Q: What is the target?

A: It is pyridoxamine 5'-phosphate oxidase from Halobacteria, or possibly one domain of it.

Q: Here is its sequence: MNVVENTLGVKIDEFLSRRLFCFLAQQSDGGPRLSPLWFLWEEGVLWNVARLSGRSYPERVREYPRSAVAVVDFDPDTGRVEHVGMRGDATLEPYNEARAGRLFERYLGTDRSDWPAMFTELDTDNYRLVAFEPETAVARDQSYPAPTTPK

And here is the starting design, a 69-residue minibinder: MNEDELTPDERFILKLIRTMARRFGPGSLEELRNAVLDFLDNIVSEEAREAGAQFFKDHAEEIRKRYFS

A model of the two together, with the target as the first chain:
């Protein structure tokens, strides 16, 4: 990965370890698509869980692997604006229970008895992983002083 | 809205709405709804997406007032 610019106070690996959403940008026949997703950053790969559905998010990976990903840490109450924009290629991979488990545990916690019921009955045959391999990254801190404390 | 009266799944949907509304800066209720439903559809299930859609239908004015008034 070529880091074109990094003005964050931390390495990109540390930023991508934060519990944030990513935004996956894809080509489609109907124009650009943007998906807010949970992600796991492991070994220089950004992983998503992808449900196979008629809405074509995973099929877009197969047809149009060239993708972009943004991760934003934004808090208007404090004025925090930190972000990483990445461009690279995505591939569709078989569902891996250990990796998906680590991803879900990041956001839902390690005690799976606390998970919402909607996450406990996944038919893994209907799921894949998306592996996004970034070629370039731009990371910026554009934080500003917030004028007041949030209510 | 009384969170004690919500099911665990509805509480998750509400948490997702709060996170996306505050962190993503959507410009309208429709943009927020689309982001939430796309997440549920992409990550969880069609049933989860439908529950999200129903939650927005049941609580639309409360959500609009909180984040867009």
């Amino acid at each position: 990965m070529n880091v074109v610019e990094n003005t964050l106070g931390v390495k990109i690996d540390e930023f991508l370890s934060r519990r944030l959403f990513c935004f996956l940008a894809q080509q489609s026949d109907g124009g650009p698509r943007l998906s807010p997703l949970w992600f796991l950053w492991e070994e220089g790969v950004l992983w998503n869980v992808a449900r196979l559905s008629g809405r074509s998010y995973p099929e877009r990976v197969r047809e149009y692997p060239r993708s972009a990903v943004a991760v934003v840490d934004f808090d208007p109450d404090t004025g925090r604006v930190e972000h990483v924009g990445m461009r690279g290629d995505a591939t569709l991979e078989p569902y891996n229970e250990a990796r998906a488990g680590r991803l879900f545990e990041r956001y839902l916690g390690t005690d799976r008895s606390d998970w919402p019921a909607m996450f406990t009955e996944l038919d893994t045959d209907n799921y894949r992983l998306v592996a996004f391999e970034p070629e370039t990254a731009v990371a910026r801190d554009q934080s500003y002083p917030a004028p007041t404390t949030p209510k | 809205m009384n969170e004690d009266e919500l099911t665990p799944d509805e509480r998750f949907i509400l948490k997702l709405i709060r996170t996306m509304a505050r962190r993503f800066g959507p410009g309208s209720l429709e943009e927020l709804r689309n982001a939430v439903l796309d997440f549920l559809d992409n990550i969880v299930s069609e049933e989860a997406r439908e529950a999200g859609a129903q939650f927005f239908k049941d609580h639309a004015e409360e959500i609009r007032k909180r984040y867009f008034s």

Where is the site?

A: It includes the target's nonpolar F21, F23, P36, L37, W38, M118 and F119, along with the charged R51 and R55. Every structure and binding outcome here is computed, with nothing measured.

Q: What does the first mutant, F24G+F39E+R49V, do?

A: Computed binding goes down sharply. In the starting design, binder F24 rests on target F21 and F23, binder F39 on target F21, L37 and W38, and binder R49 near the like-charged target R55. The mutant has no reliable placement. Losing both rings is a plausible cause, but the mutations cannot be separated.

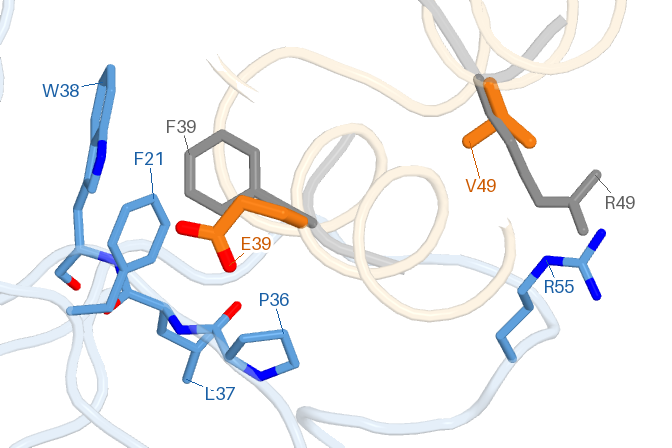
F39E and R49V are laid onto the earlier pose near target F21, W38 and R55, with old side chains gray, new ones orange and target residues blue. These views use one predicted model apiece and draw its polar contacts as dashes; only those that persist from model to model count as bonds in the text.

Q: What about F39I alone?

A: It is predicted to impair binding severely, leaving no trustworthy pose. Isoleucine is still hydrophobic, but probably cannot span target F21, L37 and W38 as the flat ring does.

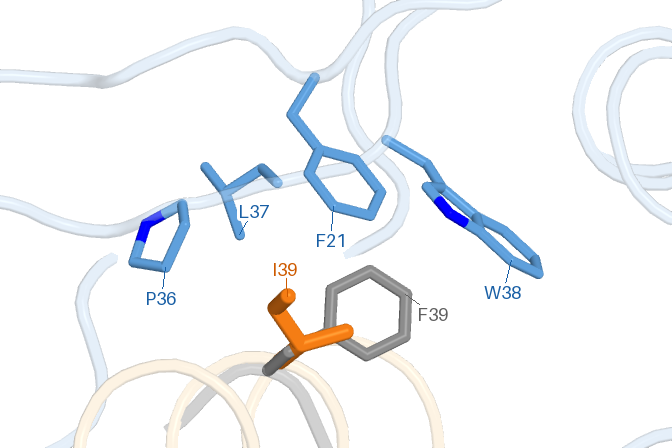
F39I is shown with target F21, P36, L37 and W38.

Q: And R23F+F39L+D41H?

A: This is expected to hurt badly. The mutant removes binder R23's charge near target R80, the ring at 39, and binder D41's salt bridges to target R51 and R55. Its position on the target is uncertain, and no single mutation can be blamed.

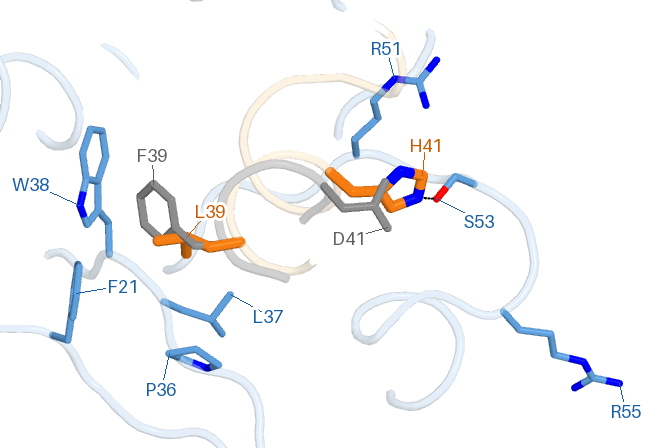
F39L and D41H appear with target F21, W38, R51 and R55.

Q: How does F24L fare?

A: Computed binding drops steeply, with no dependable pose. Binder F24 lies against target F21 and F23, and leucine presumably offers those rings too little flat surface.

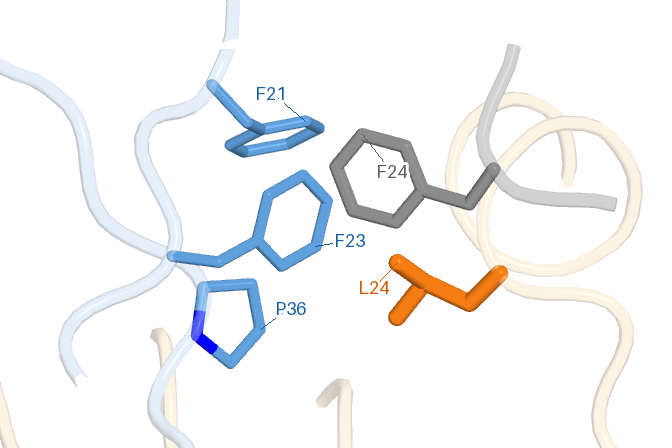
F24L is shown with target F21, F23 and P36.

Q: What happens with F39V?

A: Binding is predicted to be greatly impaired, and the docking is again unresolved. Valine is shorter still than isoleucine, reinforcing the inference that target F21, L37 and W38 suit a broad ring.

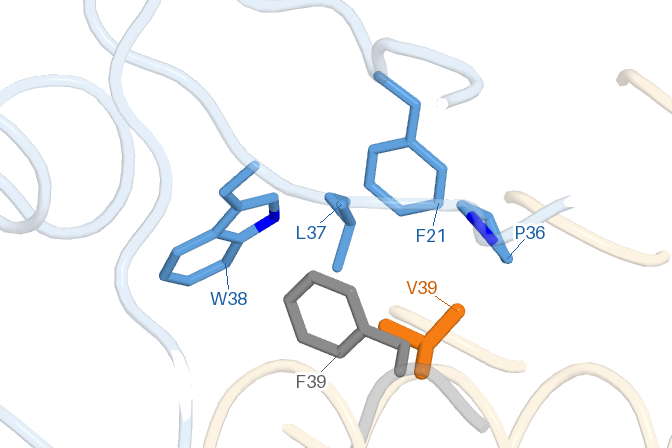
F39V appears with target F21, P36, L37 and W38.

Q: What does F12Y do?

A: It is expected to hurt a great deal. Binder F12 nestles among target W38, L108, P116, M118 and F119, and tyrosine keeps all but L108. Target M118 also gains binder L40 as a partner and loses binder I13. The hydroxyl may be poorly accommodated in this greasy pocket, though the contact changes look modest for such a fall.

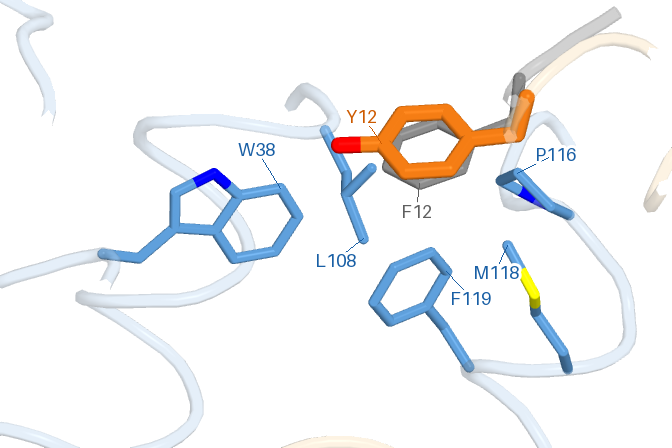
F12Y is shown with target W38, L108, P116, M118 and F119.

Q: And F12K?

A: Computed binding goes far down, and no convincing pose remains. Lysine would replace the ring with a flexible, charged chain, which probably suits that nonpolar pocket poorly.

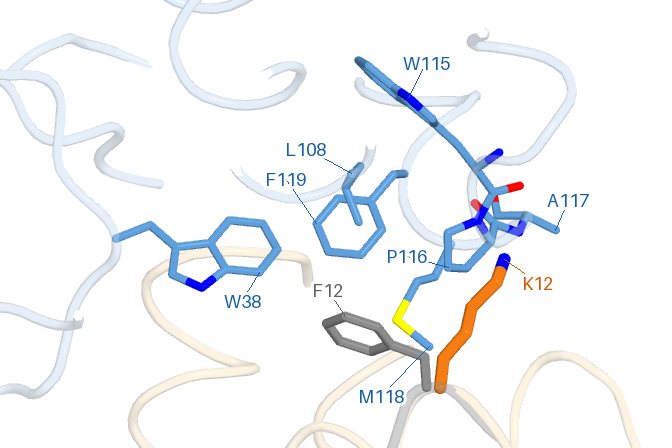
F12K is laid onto the earlier pose beside target W38, L108, M118 and F119.

Q: What about F12T+I13L+D41P?

A: The combination is predicted to impair binding heavily, with no reliable placement. It removes the pocket's ring, alters binder I13 beside target M118, and puts proline where binder D41 bonds to target R51. Proline can also distort a helix, so several explanations are possible.

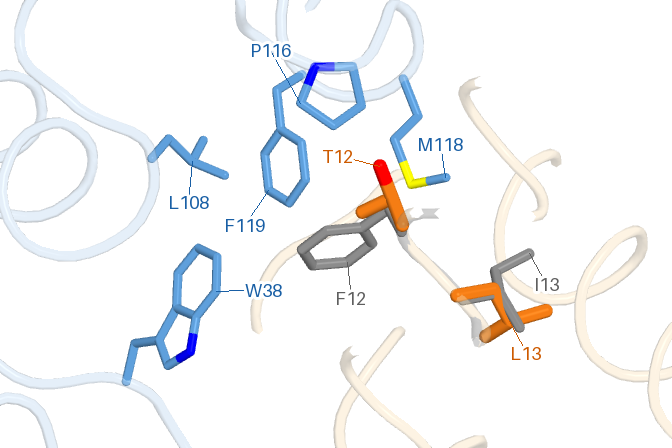
F12T and I13L are laid onto the earlier pose near target W38, M118 and F119.

Q: How does D9L+F24G+D41K do?

A: Computed binding falls a long way, and the pose is uncertain. Leucine cannot make binder D9's hydrogen bonds to the backbone of target A117 and M118, glycine removes the ring at 24, and lysine brings positive charge toward target R51 and R55. Any of these could contribute.

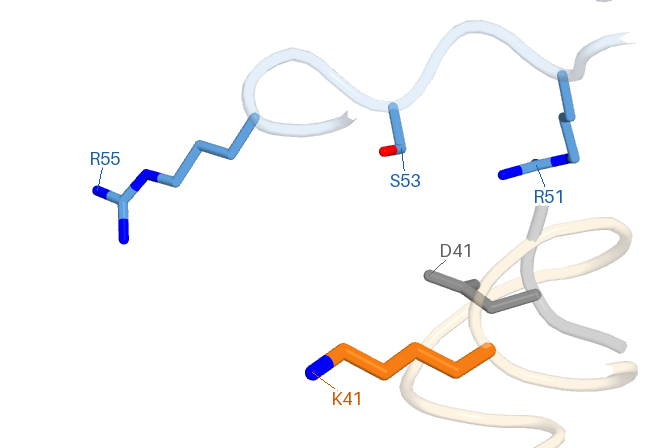
D41K is shown with target R51, S53 and R55.

Q: What does L40K do?

A: It is expected to hurt considerably. Binder L40 only grazes target M118, yet the mutant has no credible pose. That faint contact explains little, although a charge may be unwelcome between methionine and the target's positive R51.

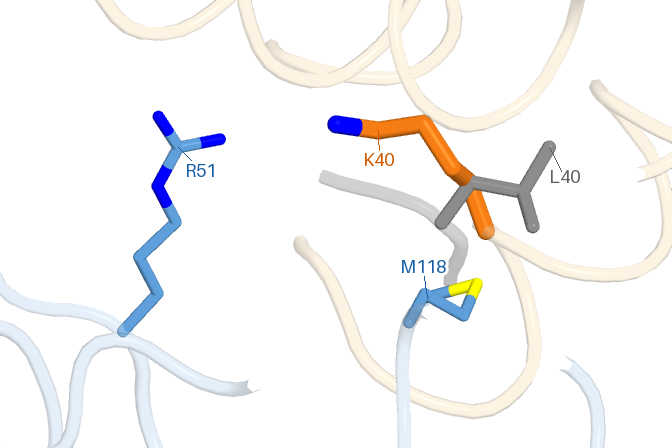
L40K appears with target R51 and M118.

Q: What about A35L?

A: Computed binding goes up, and this mutant replaces the starting design as the running best. Binder A35 hardly reaches target P36, whereas leucine sits against it. The longer nonpolar side chain probably fills spare room by the proline ring.

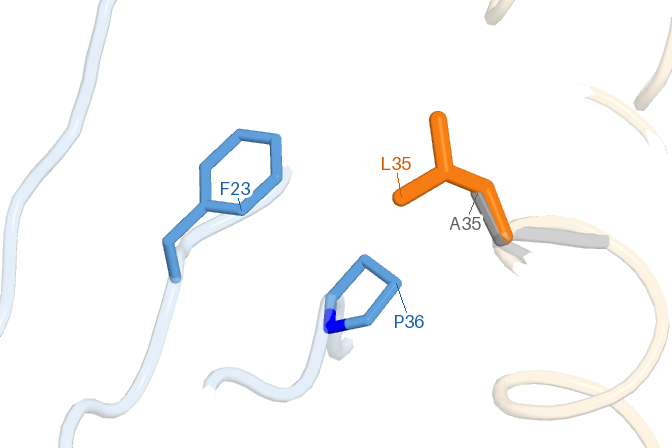
A35L is shown with target F23 and P36.

Q: And L40F on top of that?

A: It is predicted to improve binding, so the running best now carries A35L+L40F. Phenylalanine turns a glancing touch on target M118 into real packing, and aromatic rings often pair well with methionine. That apparently outweighs losses elsewhere: binder D9's hydrogen bond to the target M118 backbone, binder M20's contact with target P36, and binder F39's with target L37.

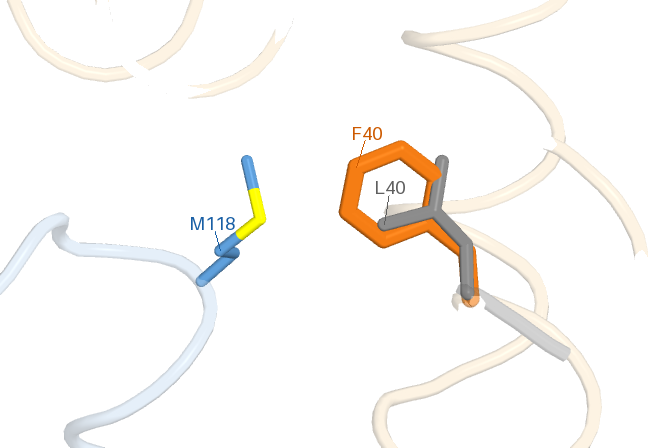
L40F is shown with target M118.

Q: What does I43Y do to the running best?

A: Computed binding goes down markedly. Tyrosine keeps binder I43's contacts with target L37 and F104, reaches target V49, and forms hydrogen bonds with target W38's backbone and, through its own backbone, target Y127. Meanwhile, binder V44's backbone bond shifts from target Y127 to R51, and binder A48 leaves target M118. The bulky ring may displace its neighbours, at a cost its new contacts do not repay.

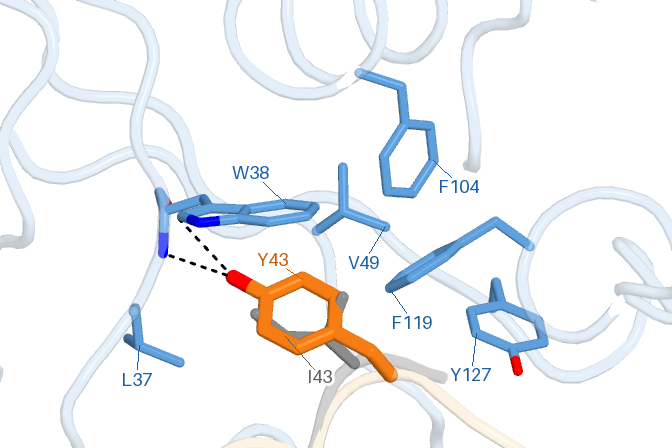
I43Y appears with target L37, W38, V49, F104 and Y127.

Q: How about R22K+A48V+R49E?

A: This is expected to hurt substantially, and the mutant cannot be placed reliably. In the running best, binder R22 forms a salt bridge with target D77, binder A48 lies against target M118, and binder R49 has no consistent partner. A weakened bridge or crowding by valine is possible, but neither is isolated.

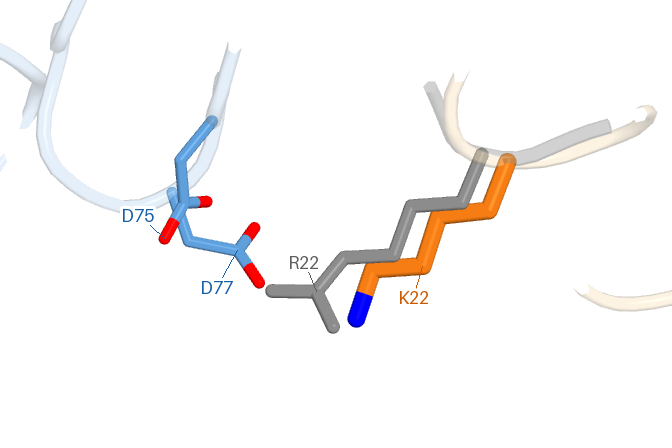
R22K is shown with target D75 and D77.

Q: What happens with D9E+D41G+I43V?

A: Together they are expected to help, and all three join the running best. Binder E9 stays on target M118 but loses the hydrogen bond to target A117. Binder G41 keeps the backbone bond to target R51, while the salt bridge to that arginine passes to binder E46. Binder V43 trades target L37 and F104 for V49, and binder I13 leaves target M118. Smaller residues may let this stretch settle better, but no mutation earns the credit alone.

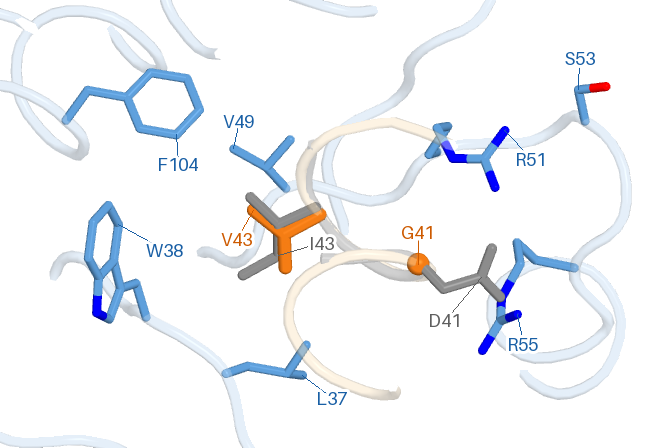
I43V and D41G appear with target L37, V49, R51, R55 and F104.

Q: And N42I?

A: It is predicted to impair binding drastically, leaving no dependable pose. Binder N42 pairs backbone to backbone with target R51, hydrogen-bonds to target R55 and rests on target Y57. Isoleucine lacks the polar side chain, and its branching may disturb the backbone pairing.

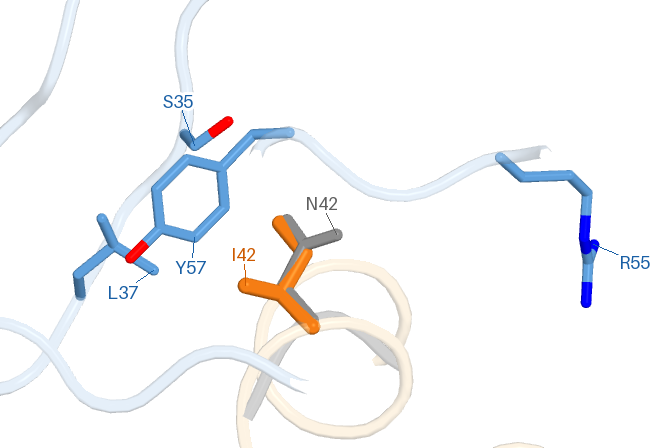
N42I is shown with target S35, L37, R55 and Y57.

Q: Which design is best overall?

A: It is the one carrying D9E+A35L+L40F+D41G+I43V, which has a confidently modelled interface and far better predicted binding than the start. Its sequence is: MNEDELTPEERFILKLIRTMARRFGPGSLEELRNLVLDFFGNVVSEEAREAGAQFFKDHAEEIRKRYFS

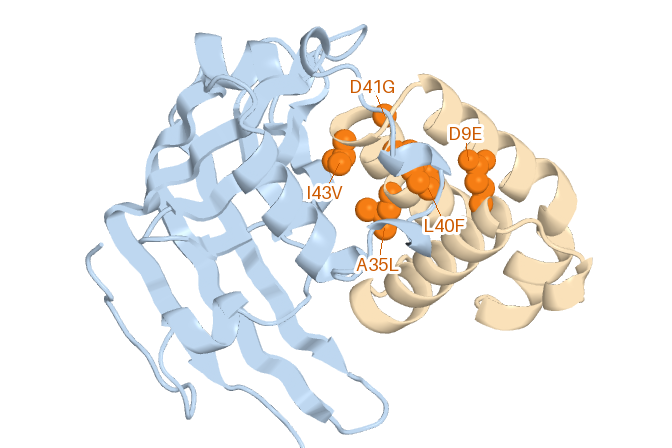
The final complex shows the target in pale blue, the binder in pale orange, and side chains that differ from the start as orange spheres.

Q: What does this target want from a binder?

A: The predictions favor phenylalanine at binder position 12 for the pocket around target W38 and F119, at 24 and 39 around target F21, and at 40 against target M118. Leucine is favored over alanine at 35, although its contact with target P36 is not evident in the final model.

They also favor keeping binder N42 and the backbone bonds from binder 41, 42 and 44 to target R51 and Y127. The best design has a compact valine at 43, with salt bridges from binder E46 to target R51 and from binder R23 to target D73 and D75. The predictions argue against a hydroxyl or charge at 12, smaller aliphatic residues at 24 or 39, lysine at 40, isoleucine at 42 and tyrosine at 43.